Student: Which surface of the target does this binder cover?

Tutor: A largely helical face of a putative pre-16S rRNA nuclease from Actinomycetota, where a hydrophobic strip is bordered by loops and charged residues. The 94-residue minibinder lays two helices against it. All structures and binding outcomes here are predicted, not measured.

Student: The target sequence is: MTRALGVDLGSKRIGLAVSDRSGTIASPLSVLARSKSRRHDLAEIARIARDEEAEVIVVGLPLSMNGEHGAAAKAAVKEADRLATVVDVPVEMHDERLTTVTADRSMIEADMRAPERRKVVDKVAAAIMLQAWLDSRRARGAS

The starting binder is: DDLRRAILAVAEFFKGIYSRYVGIPEGNISVSLDDDGTLRITADDFSFTFNAPDSSFRRNIKKSISPTKRRKIEFLYRLQAEEYREIVEEARAQ

Predicted complex (target, then binder):
Amino acid sequence: MTRALGVDLGSKRIGLAVSDRSGTIASPLSVLARSKSRRHDLAEIARIARDEEAEVIVVGLPLSMNGEHGAAAKAAVKEADRLATVVDVPVEMHDERLTTVTADRSMIEADMRAPERRKVVDKVAAAIMLQAWLDSRRARGAS
Amino acid sequence: DDLRRAILAVAEFFKGIYSRYVGIPEGNISVSLDDDGTLRITADDFSFTFNAPDSSFRRNIKKSISPTKRRKIEFLYRLQAEEYREIVEEARAQ
């Protein structure tokens, strides 16, 4: 049984999701607006992980469709490495290529004018990423 | 108005997710919003209807699809239903 926190590190917003205690189903949790301070943003993620009693943090890895580490992927790795220094639980990364929504999210955000609707997209994306991670874990553990 | 646009925008986002996460061709997914606010999403493998005023959400999923595909569709249905309800409830609180 593993309670997990899913983190989608966006350039403007950070989407958060959490699993149930059995580690079976992910749910959207919240969205953090990026501040001027990466240190502050990481501290907020760490605080939420403690409040949610997360036993693992899963950070999305936004690979390009051909599997290359673009600028977004490299930035996400660096930020996840920094997060790992300020939390007391494992930080894992999950390949998002099968559920990559970054390009679609940019297009959808252009169509959505209200800030509240943008938060919907960000936290749902985090939940989908986390669910894919939970599904892959269950497939490996259940066989 | 703003409510109608919000419902459609979120529905179009989910259409892309059904396509990418489940593997349903985007051209096979249709989204429509009736004048009464009823949202319909239809594909070969499923049909969903969301009507918040009457809380008459309908979910039809073909029995012939694989268990993995069914679980993904059901997961997305739950997320979409919750987001639809939140959008409508937020508008009613105004």

Is G16R, in the binder's first helix, likely to strengthen binding?

Tutor: No, it is predicted to be about neutral. Glycine has no steady contact, while arginine lies against target D104 and I108 and forms a salt bridge with D104. Ordering and desolvating that long side chain may cancel the gain. The starting design remains the current lead.

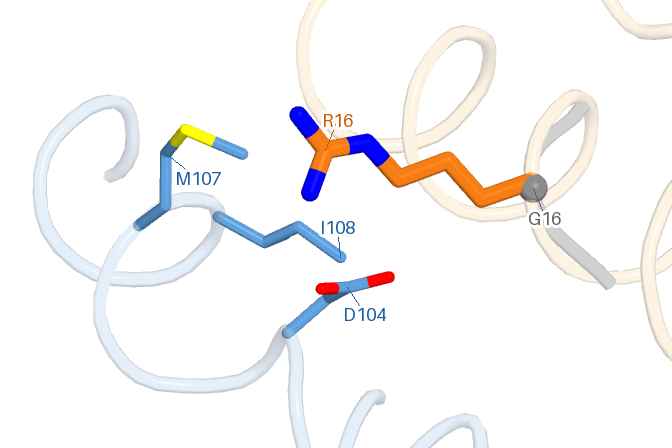
G16R is shown with the old residue gray, the new one orange, and target D104, M107 and I108 blue. These views use one predicted model apiece and draw its polar contacts as dashes; the description keeps to bonds found in a majority of the models.

Student: What is the expected outcome of V10Y, on the same helix?

Tutor: Likely comparable to the current lead, so it is not kept. Valine touches target V120. Tyrosine also reaches M112, R117 and V121 and hydrogen-bonds to the R117 backbone, but the wider reach brings no evident benefit.

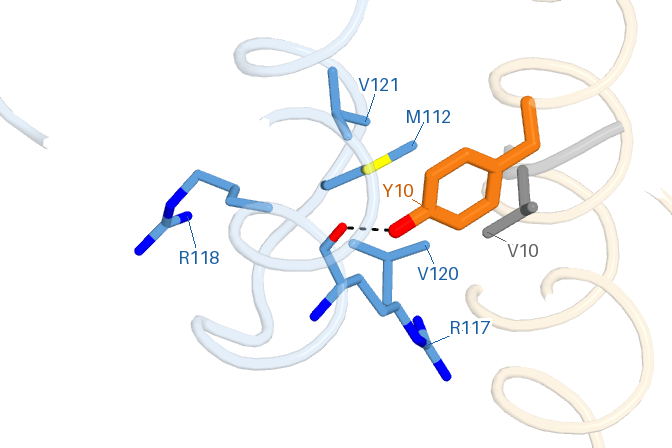
V10Y is shown with target M112, R117, V120 and V121.

Student: Could A6K, a turn earlier, weaken the interaction?

Tutor: Yes, it is predicted to. Alanine rests against target R117. Lysine gains a salt bridge with target E116 but puts its positive charge beside R117, and binder Y21 loses its hydrogen bond to target D135. Those costs may outweigh the new pairing, and alanine stays.

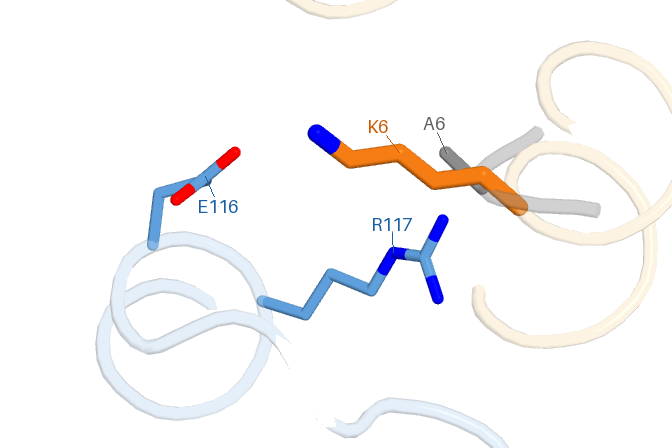
A6K is shown with target E116 and R117.

Student: Which should bind more tightly, the R20L variant or the current lead?

Tutor: The current lead, by prediction. Its first-helix arginine forms a salt bridge with target D104. Leucine trades that for contact with target L98 and V101, plus a hydrogen bond from its own backbone to target R97. Nonpolar contact apparently cannot replace the polar side chain.

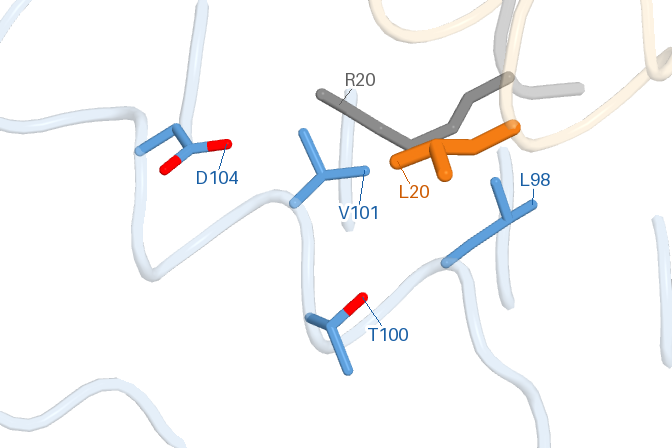
R20L is shown with target L98, T100, V101 and D104.

Student: Would L79I, in the second helix, improve the design?

Tutor: No, it is modelled as a lateral change. Both isomers touch target P28, and isoleucine meets V124 in place of I128. One hydrophobic contact seems to substitute for another, and leucine stays.

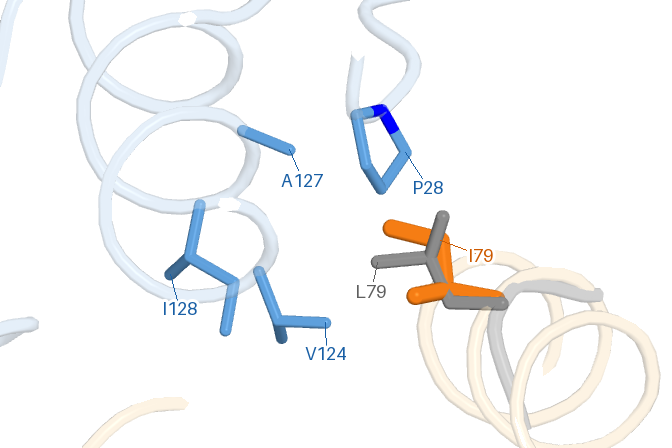
L79I is shown with target P28, V124, A127 and I128.

Student: Is E83M, further along that helix, likely to strengthen binding?

Tutor: Yes, that is the prediction. Glutamate holds a charge against target V120 and V124, which cannot pair with it. Methionine keeps those neighbours and adds V121. A flexible, uncharged chain probably suits these valines better, although binder F13 and F14 lose touch with target V124. This variant becomes the current lead.

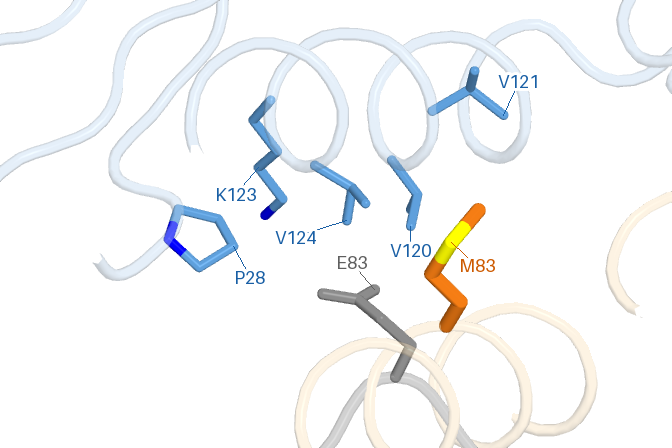
E83M is shown with target V120, V121, K123 and V124.

Student: What is expected of the next step, T68E?

Tutor: Likely improved binding, so the swap joins E83M in the current lead. This second-helix threonine has no steady contact, and glutamate lands near the similarly charged target D135, which does not explain a gain. The benefit may be indirect: binder R71 now forms a salt bridge with D135, and binder Y21 meets target L98.

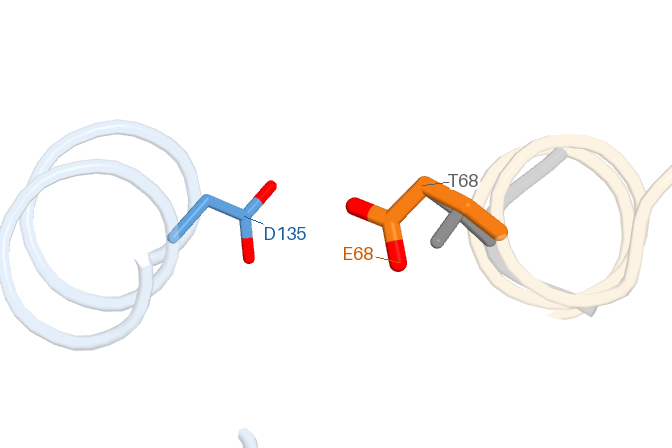
T68E is shown with target D135.

Student: Could F50M weaken the interaction?

Tutor: Unlikely; predicted binding stays similar. The position lies in the binder's third strand, where neither side chain makes lasting contact with the target. The current lead is unchanged.

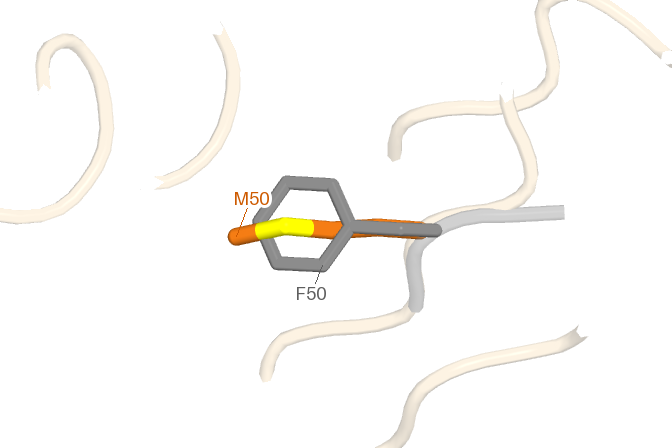
F50M is shown with no target residue close enough to draw.

Student: Between the Y21I variant and the current lead, which binds more tightly?

Tutor: The current lead, by a large predicted margin. From the first helix, tyrosine touches target L98 and hydrogen-bonds to target D135. Isoleucine only grazes target I128, suggesting that tyrosine's reach, its hydroxyl or both matter.

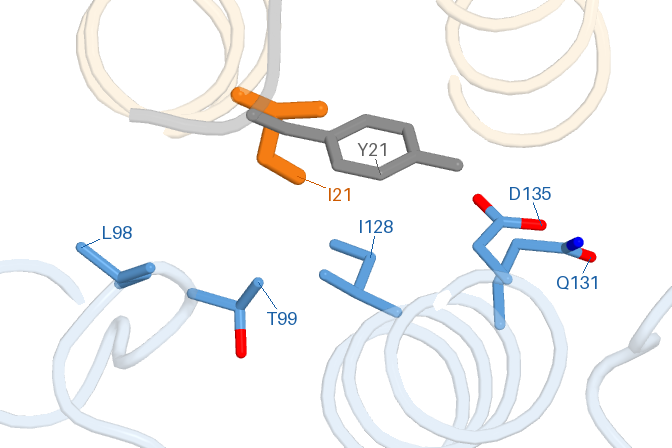
Y21I is shown with target L98, I128 and D135.

Student: Would L79I be an improvement now that E83M and T68E are in place?

Tutor: No, the prediction is again a sideways move. Leucine here touches target P28, V124, A127 and I128, while isoleucine retains only P28 and V124. The site seems to tolerate either shape, and leucine remains.

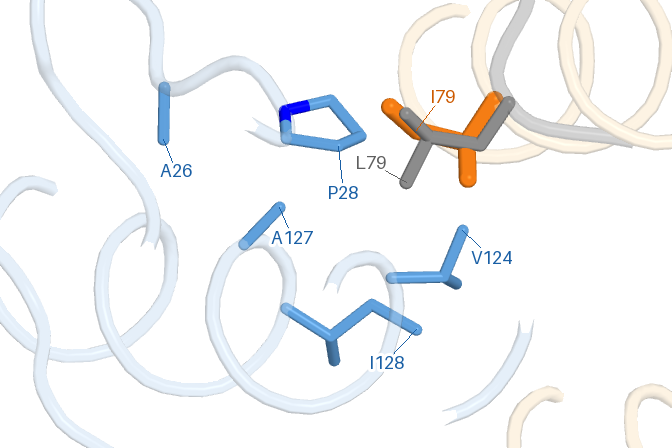
L79I is shown with target A26, P28, V124, A127 and I128.

Student: Is F13E, in the first helix, likely to strengthen binding?

Tutor: No, it is predicted to weaken it, and is dropped. Phenylalanine leans on target I108. Glutamate keeps that contact and hydrogen-bonds to the side chain and backbone of target T102, but this probably fails to repay the cost of placing a charge in nonpolar surroundings.

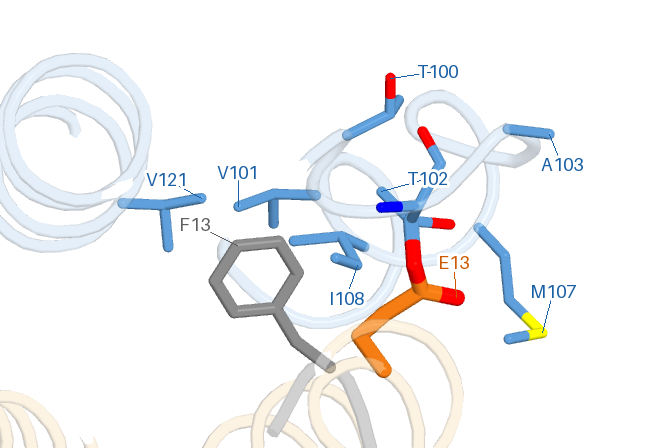
F13E is shown with target V101, T102, I108 and V121.

Student: How is L76E expected to compare with the current lead?

Tutor: Binding is likely to be greatly impaired, so leucine stays. It only brushes target I128 from the second helix, and glutamate makes no steady contact, so direct contacts hardly explain so large a drop. The charge may disturb how the helix sits, consistent with binder R71 losing its salt bridge to target D135.

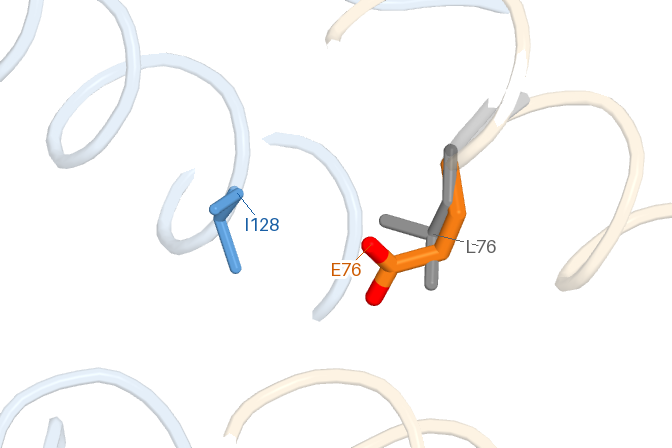
L76E is shown with target I128.

Student: Could R20F weaken the interaction?

Tutor: Yes, weaker binding is predicted. In the current lead, arginine touches target L98 and hydrogen-bonds to the backbone of R97 and L98. Phenylalanine keeps only the L98 packing. As with leucine, a side chain unable to donate hydrogen bonds seems a poor match, and arginine is retained.

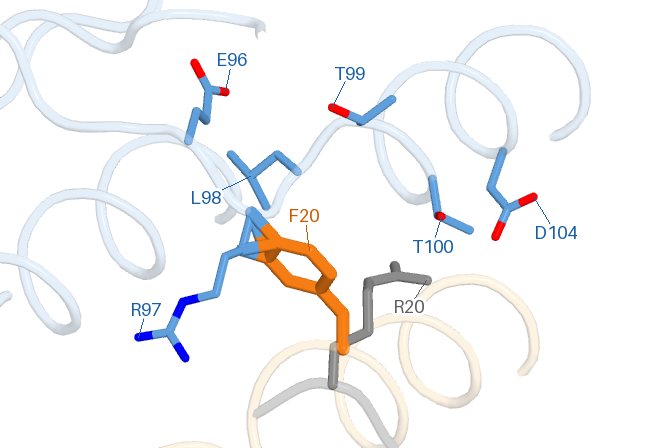
R20F is shown with target R97, L98, T100 and D104.

Student: Which binds more tightly, the F13L variant or the current lead?

Tutor: The F13L variant is predicted to, and it becomes the current lead. Phenylalanine touches target I108, whereas leucine also meets V101 and V124. Binder V10, F14 and I17 gain contacts with target V120, V124 and V101, respectively. The smaller hydrophobic side chain may let the first helix settle more snugly.

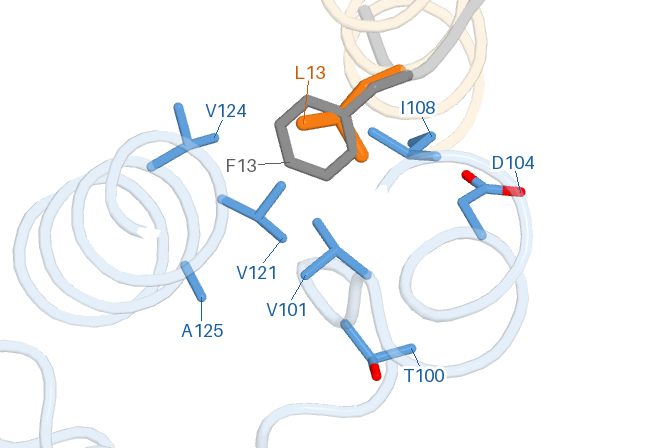
F13L is shown with target V101, I108 and V124.

Student: Would adopting Y21F improve the design?

Tutor: No, it is a large predicted setback. Tyrosine now lies against target I128 and A132 and hydrogen-bonds to D135. Phenylalanine touches target Q131 and A132 but cannot make that bond. Since only the hydroxyl is removed, and isoleucine lacks it too, the bond is probably important. Tyrosine stays.

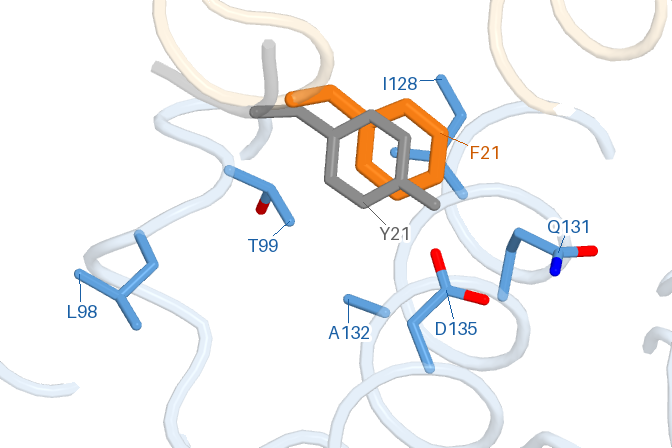
Y21F is shown with target I128, Q131, A132 and D135.

Student: Is M83F likely to strengthen binding?

Tutor: No, predicted binding is far weaker, so methionine stays. It fits among target P28, V120, K123 and V124, while phenylalanine keeps only V120. Binder V10 and L13 also lose their respective contacts with target V120 and V124. The rigid ring probably cannot follow the surface as methionine does.

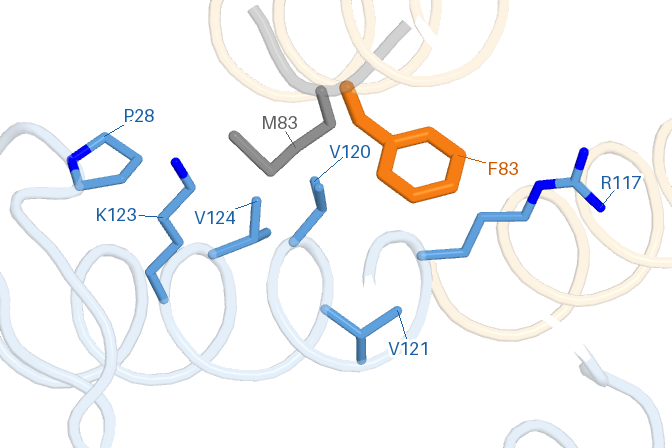
M83F is shown with target P28, V120, K123 and V124.

Student: What is the expected outcome of R5Y, early in the first helix?

Tutor: Likely much impaired relative to the current lead. Arginine only skims target D111, and tyrosine packs against it more fully. Yet binder V10, L13 and Y21 lose contact with target V120, V124 and I128, respectively. The helix may shift, though the local contact does not show why.

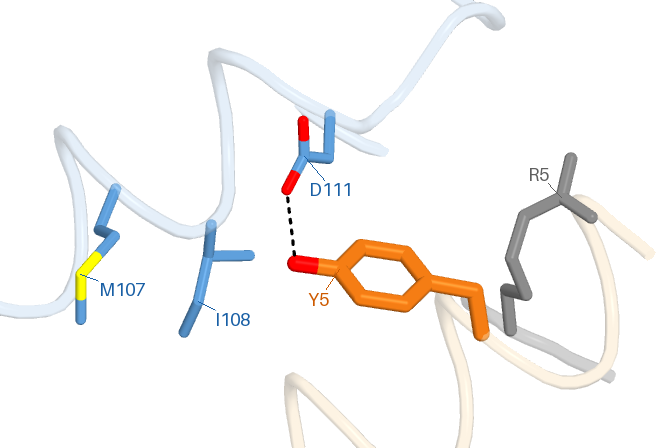
R5Y is shown with target M107, I108 and D111.

Student: Which design comes out best overall?

Tutor: The one carrying E83M, T68E and F13L, which is predicted to bind far better than the start. Its sequence is: DDLRRAILAVAELFKGIYSRYVGIPEGNISVSLDDDGTLRITADDFSFTFNAPDSSFRRNIKKSISPEKRRKIEFLYRLQAEMYREIVEEARAQ

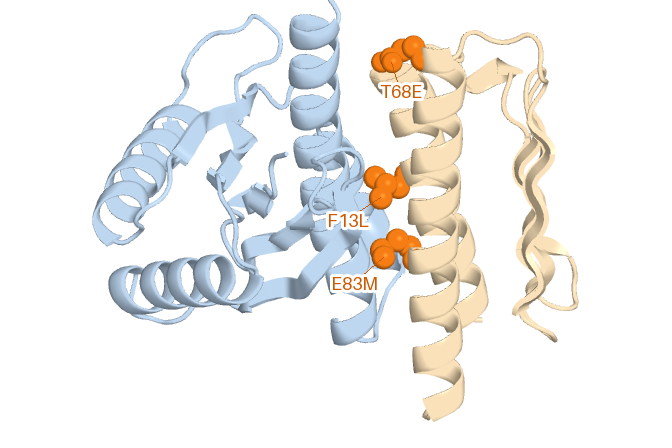
The final complex is shown with the target pale blue, the binder pale orange, and binder L13, E68 and M83 as orange spheres.

Student: So what does this target want from a binder?

Tutor: The predictions favor nonpolar side chains that fit the strip around target V101, I108, V120, V124 and I128. That means leucine at binder position 13 and methionine at 83, each preferred to glutamate or phenylalanine, with leucine or isoleucine at 79. Binder V10, F14, I17 and F75 extend the packing.

Around the edge, they favor binder Y21 with its hydroxyl on target D135, and binder R20 making polar contacts around the target's R97 to T100 loop. They also favor binder E68, R5 and L76, for less clear reasons.

They argue against glutamate at 76, lysine at 6 beside target R117, tyrosine at 5, and purely hydrophobic replacements at 20 or 21. Simply adding contacts, as at 10 and 16, brings no predicted gain.